# Mutating an antibody Fv against otaY

The target was the probable cyclase otaY from Aspergillus niger.

Target sequence: MDLKSRAETFLTTIVNRRETASIEHYLHPDAQFKHNDLPSMSTAELLAFWPQVLDESPDFRVQILATIAEGLRVWVYSRVEGRLGKGVMDDVHMLEFDGNGLLIRSRGIQREVVEEMEK

Starting Fv, with heavy (HC) and light (LC) chains each numbered sequentially: VH: QVQLVQSGAEVKKPGASVKVSCKAFGYTFTDYIIHWVRQAPGQGLEWVGWIRPGIGNTRYAQKFQGRVTMTRDTSISTAYMELSRLRSDDTAVYYCARAPNLNRGALDSWGQGTMVTVSS VL: DIQMTQSPSSVSASVGDRVTIACQASQYVGYLLNWYQQRPGKAPQLLIYAALVLQSGVPSRFSGSGSGTDFTLTINSLQPEDFATYYCQQSKNSRVTFGGGTKLEIK

Predicted structure:
């Protein structure tokens, strides 16, 4: 199972293709999702959350910059833009899959890309 | 404790305007979305719109577009709904309610309601 | 606009009964479905959010099921305080529509 491709497809399907209904089959029903300082979300909460983000941010896009995997863990480094009220962000999703290729845990962190003084 | 306290009942004539206030207590006002929902006597719930106090952007139900304005004053943690060109079928209890950022339609705390009566 | 159809419009039941209330969306709403209880003369209170998740402080006899377009609220072992009107509500596309309500009367 190519978990790098699976992780990248999961993220680009949500954000770039805006297909939140189709991602449910990537998710373990008992999965837990943690992003920045937000409370942990269950699968149902995540599936309610993403459509709302996309709706408020019609230009939201993700560009995959690097992906590394070890065993069942995949870390995806990406750049995101187009979030309402936010600038360009660097984002890392640290994903853990079960043995059947279902996402069981994720941790996401992001920070705003800050323009250097001497660009 | 989380509490939303609304302004008192209003009696208006057709063609007038009403402005209802909703003061928030016990949480960070700008972290939650404020919805307005009305209920005519003996009827169900009808969504009017929402405002995102942190940004100030709004979304209104099509039925109210052009007649409703939602604003806020973050310095006093207060949201407002103004409805203009009132008609008798605008007679209702108007509720404010908040929703968390993670589920922006889940109205987890409600104000006590403000009765607006429109009669000649 | 997404229409929400609740059934039944009213139901009579006894303390201890199991009651189910159905809600159907005219379009796919996924998990953007919430349930409320409104007691006479009171503001509504959130029971279930994200179709399935019990709001903090709500008794475990309440449960939500379904996704997409077809949803159910279940009350196990009905109690006297459960006499109220129940509403489903969707929030797809940052817009909100409520169902018509289901009045639960206790025999």
């Amino acid at each position: 199972m190519d978990l790098k491709s699976r992780a990248e497809t999961f993220l680009t399907t949500i954000v770039n293709r805006r297909e939140t209904a189709s991602i449910e089959h990537y998710l373990h029903p008992d999965a837990q999702f943690k992003h920045n300082d937000l409370p942990s979300m269950s699968t149902a909460e995540l599936l309610a959350f993403w459509p709302q983000v996309l709706d408020e941010s019609p230009d939201f896009r993700v560009q995959i910059l690097a992906t590394i995997a070890e065993g069942l863990r995949v870390w995806v480094y990406s750049r995101v833009e187009g979030r309402l009220g936010k600038g360009v962000m660097d984002d890392v999703h640290m994903l853990e899959f079960d043995g059947n290729g279902l996402l069981i845990r994720s941790r996401g962190i992001q920070r705003e890309v800050v323009e250097e003084m001497e660009k | 404790q989380v509490q939303l306290v609304q302004s008192g009942a209003e009696v208006k004539k057709p063609g007038a305007s009403v402005k209802v206030s909703c003061k928030a207590f016990g949480y960070t006002f700008t972290d939650y979305i404020i919805h307005w929902v009305r209920q005519a006597p003996g009827q169900g719930l009808e969504w009017v719109g929402w405002i995102r106090p942190g940004i100030g952007n709004t979304r209104y139900a099509q039925k109210f577009q052009g007649r409703v304005t939602m604003t806020r004053d973050t310095s006093i943690s207060t949201a407002y709904m103004e409805l203009s060109r009132l008609r008798s079928d605008d007679t209702a209890v108007y509720y404010c309610a908040r929703a968390p950022n993670l589920n922006r339609g889940a109205l987890d705390s409600w104000g006590q309601g403000t009765m607006v009566t429109v009669s000649s | 606009d997404i229409q929400m159809t609740q059934s039944p419009s009213s139901v009579s039941a006894s303390v201890g009964d199991r009651v189910t209330i159905a809600c159907q969306a005219s379009q796919y709403v996924g998990y953007l479905l919430n349930w409320y209880q409104q007691r006479p003369g009171k503001a509504p209170q959130l029971l279930i959010y994200a179709a399935l998740v019990l709001q903090s402080g709500v008794p475990s006899r309440f449960s939500g099921s379904g996704s997409g377009t077809d949803f159910t609220l279940t009350i196990n072992s009905l109690q006297p305080e459960d006499f109220a009107t129940y509403y489903c509500q969707q929030s797809k596309n940052s817009r909100v529509t409520f169902g018509g309500g289901t009045k639960l009367e206790i025999k």

All structures and binding outcomes here were computed, not measured.

## Mutant 1

Changing L to M at HC position 102, Y to W at LC position 28 and A to K at LC position 50 sharply lowered predicted affinity. In the starting template, HC L102 lay against target L38, P39, M41 and F49, LC Y28 against target A21, and LC A50 against target A44 and E45. The mutant could not be placed reliably, so its contacts offered no explanation.

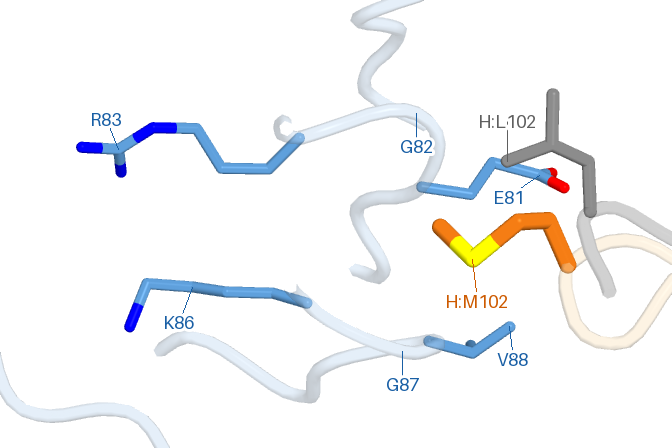
L to M at HC position 102 near target E81–R83 and K86–V88, with the old binder overlaid on the new pose (old side chain gray, new orange, target blue). The close-ups each come from a single predicted structure, whose polar contacts are dashed; some don't hold up in repeat predictions, and the text doesn't count them.

## Mutant 2

Introduced together, N to Q at HC position 101, R to M at HC position 104 and L to N at LC position 32 improved predicted affinity. HC M104 gave up the arginine's salt bridge to target E56 but kept its hold on Q52, and possibly relieved repulsion from target R83. LC N32 added a hydrogen bond to the target's A48 backbone, while a backbone hydrogen bond to target Q52 passed from HC L102 to HC Q101. This became the template.

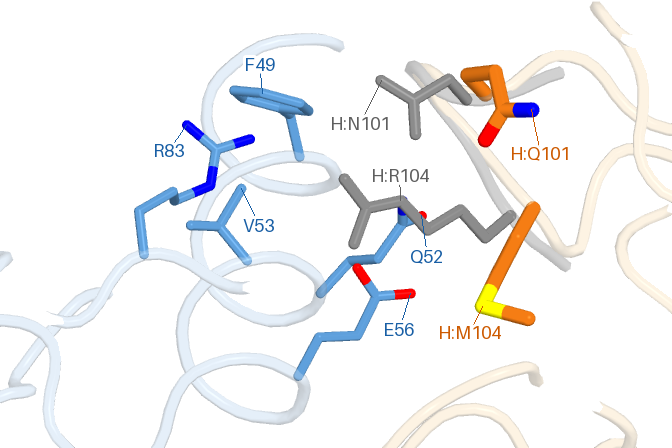
R to M at HC position 104 and N to Q at HC position 101, with target F49, Q52, E56 and R83.

## Mutant 3

With L to I at LC position 52 and K to Y at LC position 92, modelled binding was slightly stronger. LC I52 met target A44 as the leucine had. LC Y92 rested against target P51, whereas the lysine had lacked a steady partner. Aromatic rings pair well with proline, which may explain the small gain. Both mutations were carried forward.

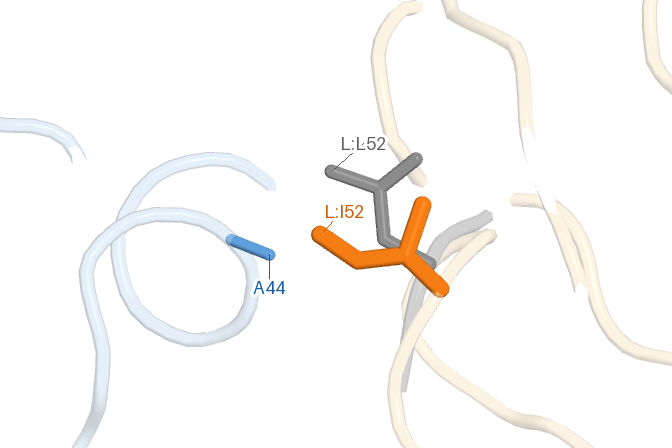
L to I at LC position 52, beside target A44.

## Mutant 4

The HC mutant with I to K at position 33, I to T at position 55 and N to T at position 57 showed a loss in predicted affinity. HC K33 only grazed target Q52 and E56, and the threonines gave up faint contacts with target L84. The salt bridge from HC R59 to target D55 also disappeared, perhaps the greater cost. The template stayed.

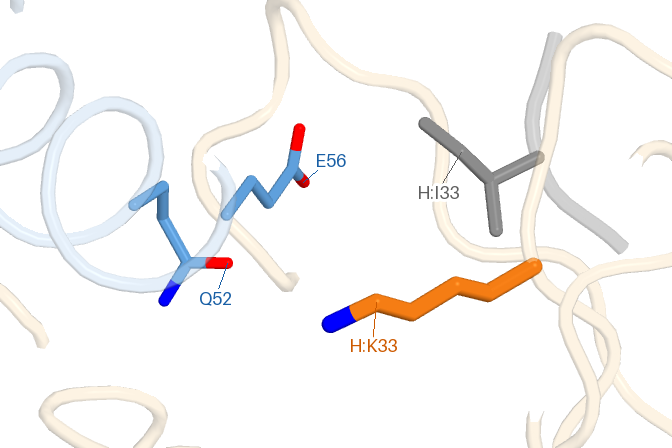
I to K at HC position 33, with target Q52 and E56.

## Mutant 5

Changing W to N at position 50, I to Q at position 55 and M to H at position 104, all in HC, was predicted to roughly preserve affinity. The first two sites had only marginal contacts, and HC H104 engaged target Q52 just as methionine had. The template was retained.

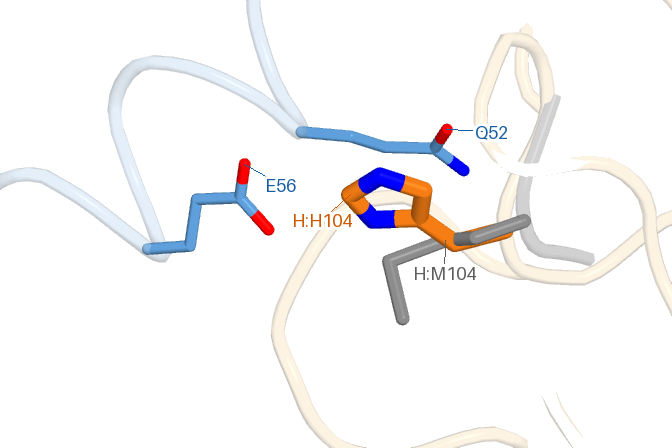
M to H at HC position 104, with target Q52 and E56.

## Mutant 6

Following I to K at HC position 33 and V to Y at LC position 96, computed binding was essentially unchanged. HC K33 formed a new salt bridge with target E56, and LC Y96 brushed target Q52. Meanwhile HC M104 moved from target Q52 to M41 and E45, and HC L102 lost target F49. Gains and losses may have cancelled, and the template stood.

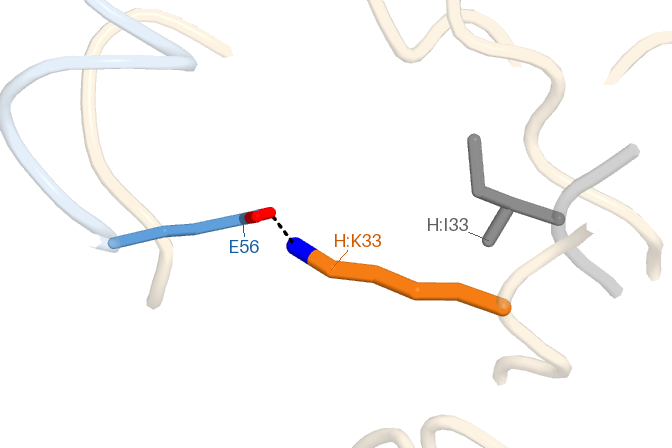
I to K at HC position 33, beside target E56.

## Mutant 7

Combining R to K at HC position 59 with Y to S at position 31, Y to K at position 49 and A to K at position 50 in LC greatly lowered predicted affinity. HC R59 had paired with target D55, while LC Y31 and LC Y49 had hydrogen-bonded to target E24 and E45, respectively. Losing those rings and their packing was a plausible cause, but no trustworthy complex emerged to confirm it. Nothing was kept.

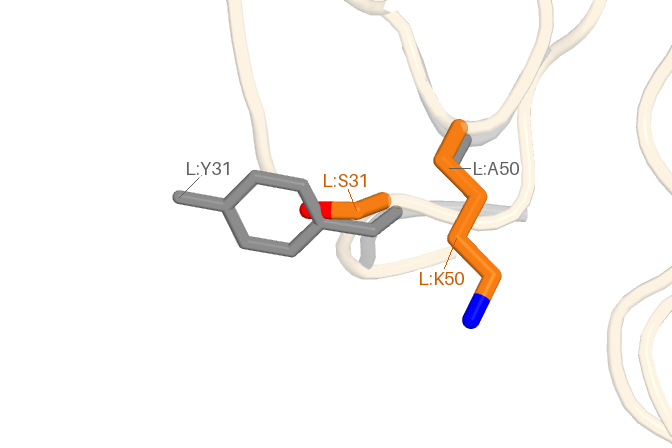
Y to S at LC position 31 and A to K at LC position 50, with the old binder overlaid on the new pose and no target residue close enough to draw.

## Mutant 8

Introducing L to M at HC position 102, M to T at HC position 104 and Y to K at LC position 92 left predicted affinity about level. HC M102 covered the leucine's hydrophobic patch plus target P39, and HC T104 added a hydrogen bond to target Q52, while LC K92 let go of target P51. The template stayed. Tolerance of HC M102 here suggested that mutant 1 had suffered mainly from its LC mutations.

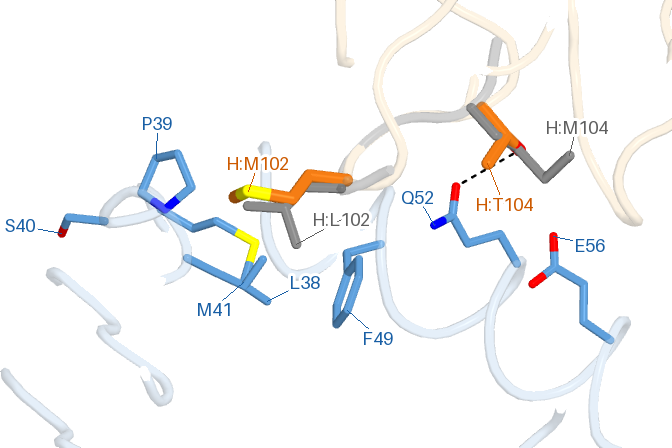
L to M at HC position 102 and M to T at HC position 104, with target L38–M41, F49 and Q52.

## Mutant 9

With I to K at HC position 33 and N to G at LC position 93, modelled binding was slightly weaker. HC K33 again bridged to target E56, and the LC G93 backbone hydrogen-bonded to target Q52. However, HC M104 left target Q52 and LC Y31 lost target A48, which may have outweighed the new polar contacts. The mutant was set aside.

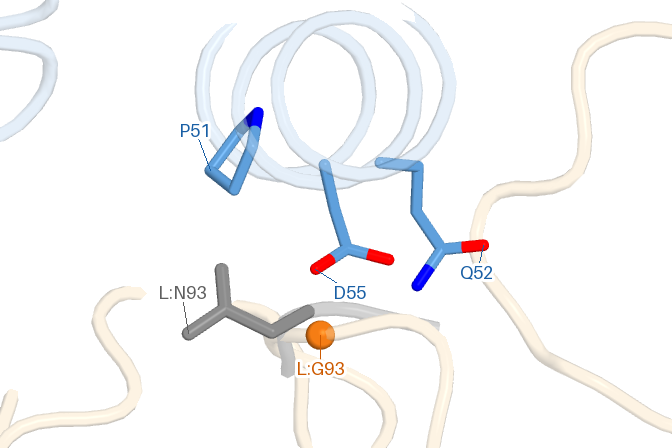
N to G at LC position 93, with target P51, Q52 and D55.

## Mutant 10

The mutant combining I to K at position 33 and R to Y at position 52 in HC with N to G at position 93 and V to Y at position 96 in LC showed a slight gain in predicted affinity. HC Y52 traded a salt bridge to target E56 for packing against L84, and HC K33 only skimmed that glutamate. LC G93 had no stable contact. LC Y96 and HC N103 gained hydrogen bonds to target Q52, as HC M104 left it for target M41.

Only HC Y52 had not been tried before, but its effect could not be separated from the combination. This became the template.

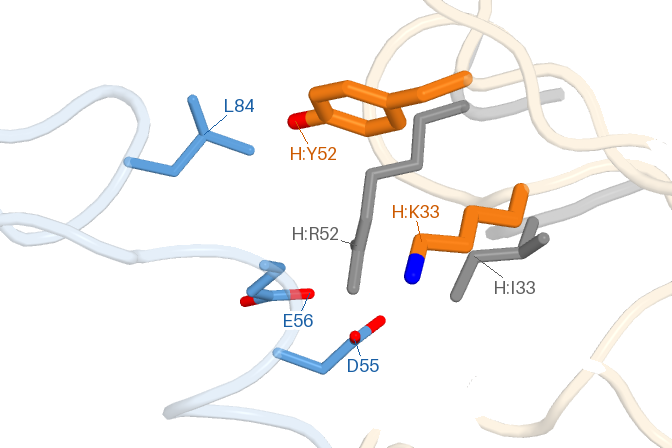
R to Y at HC position 52 and I to K at HC position 33 near target D55, E56 and L84, with the old binder overlaid on the new pose.

## Mutant 11

Changing M to I at HC position 104, G to S at HC position 105 and A to N at LC position 50 was predicted to cost much affinity. HC M104 had nestled among target M41, E45, A48 and F49, whereas the shorter, branched isoleucine held none steadily. HC L102 also lost target L38, P39 and F49, suggesting a displaced loop. Added packing from HC S105 to target Q52 and LC N50 to target A48 apparently could not compensate. The template stood.

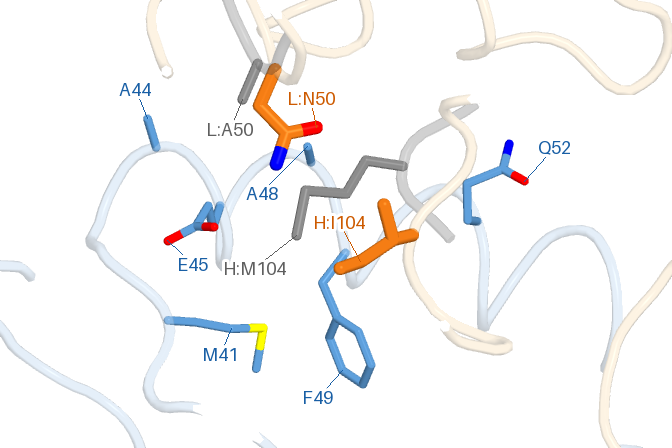
M to I at HC position 104 and A to N at LC position 50, with target M41, E45, A48 and F49.

## Mutant 12

Following Y to M at position 52, L to Y at position 102 and M to R at position 104 in HC, plus Y to V at LC position 96, computed binding was severely impaired. HC M52 still reached target L84, but HC Y102 retained only target P39. HC R104 abandoned the hydrophobic patch for target E56, close to the like-charged R83, and LC V96 lost the hydrogen bond to target Q52. Uncovering the patch probably mattered, and the mutant was dropped.

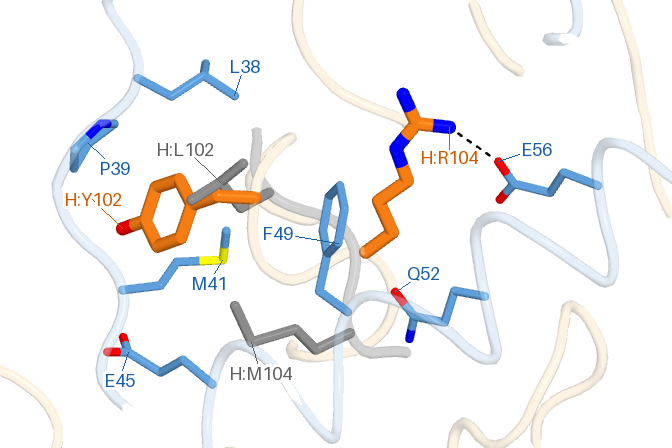
M to R at HC position 104 and L to Y at HC position 102, with target P39, M41, F49, Q52 and E56.

## Mutant 13

Combining R to Y at HC position 59 with Y to R at position 28, Y to M at position 31 and Y to N at position 49 in LC steeply reduced predicted affinity. These mutations removed the partner of target D55 and the tyrosines facing target A21, E24 and E45. As in mutant 7, the docking was too uncertain to interpret, and the template remained.

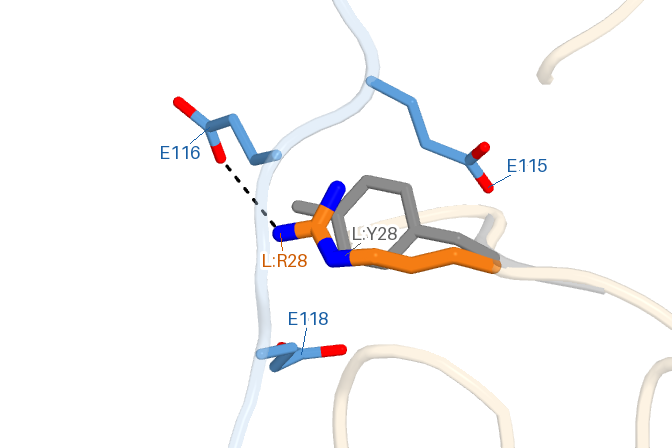
Y to R at LC position 28 near target E115, E116 and E118, with the old binder overlaid on the new pose.

## Mutant 14

Introduced into HC, Y to M at position 52, Q to F at position 101 and L to Y at position 102 weakened predicted affinity. HC M52 met target E56 and L84, while HC F101, like the glutamine, hardly engaged. HC Y102 kept target L38 and F49 but lost P39 and M41, again suggesting that a rigid, polar-tipped ring fitted this patch poorly. These mutations were not kept.

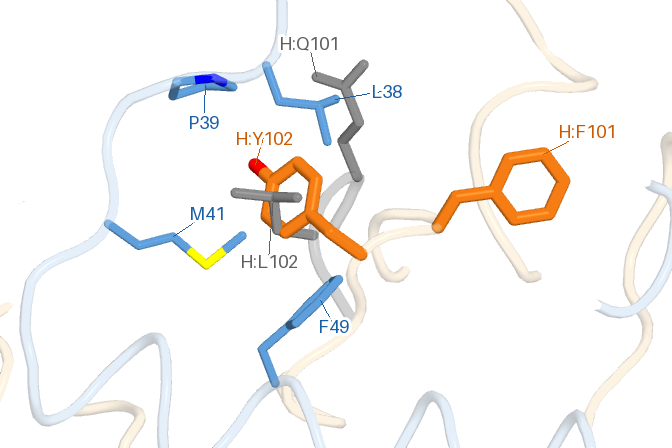
L to Y at HC position 102 and Q to F at HC position 101, with target L38, P39, M41 and F49.

## The final design and what the predictions favored

Mutant 10, which inherited the mutations of mutants 2 and 3, was the best design, with a confidently modelled interface and far better predicted binding than the start.

Final sequence: VH: QVQLVQSGAEVKKPGASVKVSCKAFGYTFTDYKIHWVRQAPGQGLEWVGWIYPGIGNTRYAQKFQGRVTMTRDTSISTAYMELSRLRSDDTAVYYCARAPQLNMGALDSWGQGTMVTVSS VL: DIQMTQSPSSVSASVGDRVTIACQASQYVGYNLNWYQQRPGKAPQLLIYAAIVLQSGVPSRFSGSGSGTDFTLTINSLQPEDFATYYCQQSYGSRYTFGGGTKLEIK

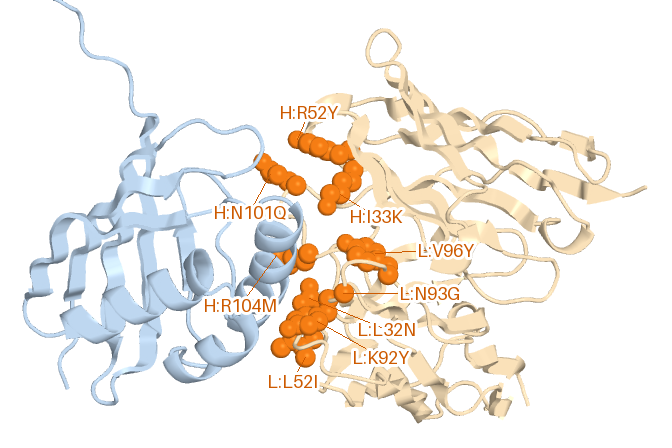
The final complex, with the target pale blue, the binder pale orange and side chains differing from the start as orange spheres.

The predictions favored flexible nonpolar side chains over target L38, P39, M41 and F49: leucine or methionine at HC 102, and methionine at HC 104. Histidine and threonine were tolerated at HC 104 while it faced target Q52. Around this patch they favored hydrogen-bond donors, with LC Y31 and LC Y49 at target E24 and E45, LC N32 at the target's A48 backbone, and HC N103 and LC Y96 at target Q52. HC R59 paired with target D55, while HC Y52 and LC Y92 covered target L84 and P51.

They disfavored combinations containing tyrosine at HC 102, arginine or isoleucine at HC 104, larger residues at LC 50, or replacements of LC Y31, LC Y49 and HC R59, although none of these was tested alone. A salt bridge to target E56 brought no dependable predicted gain.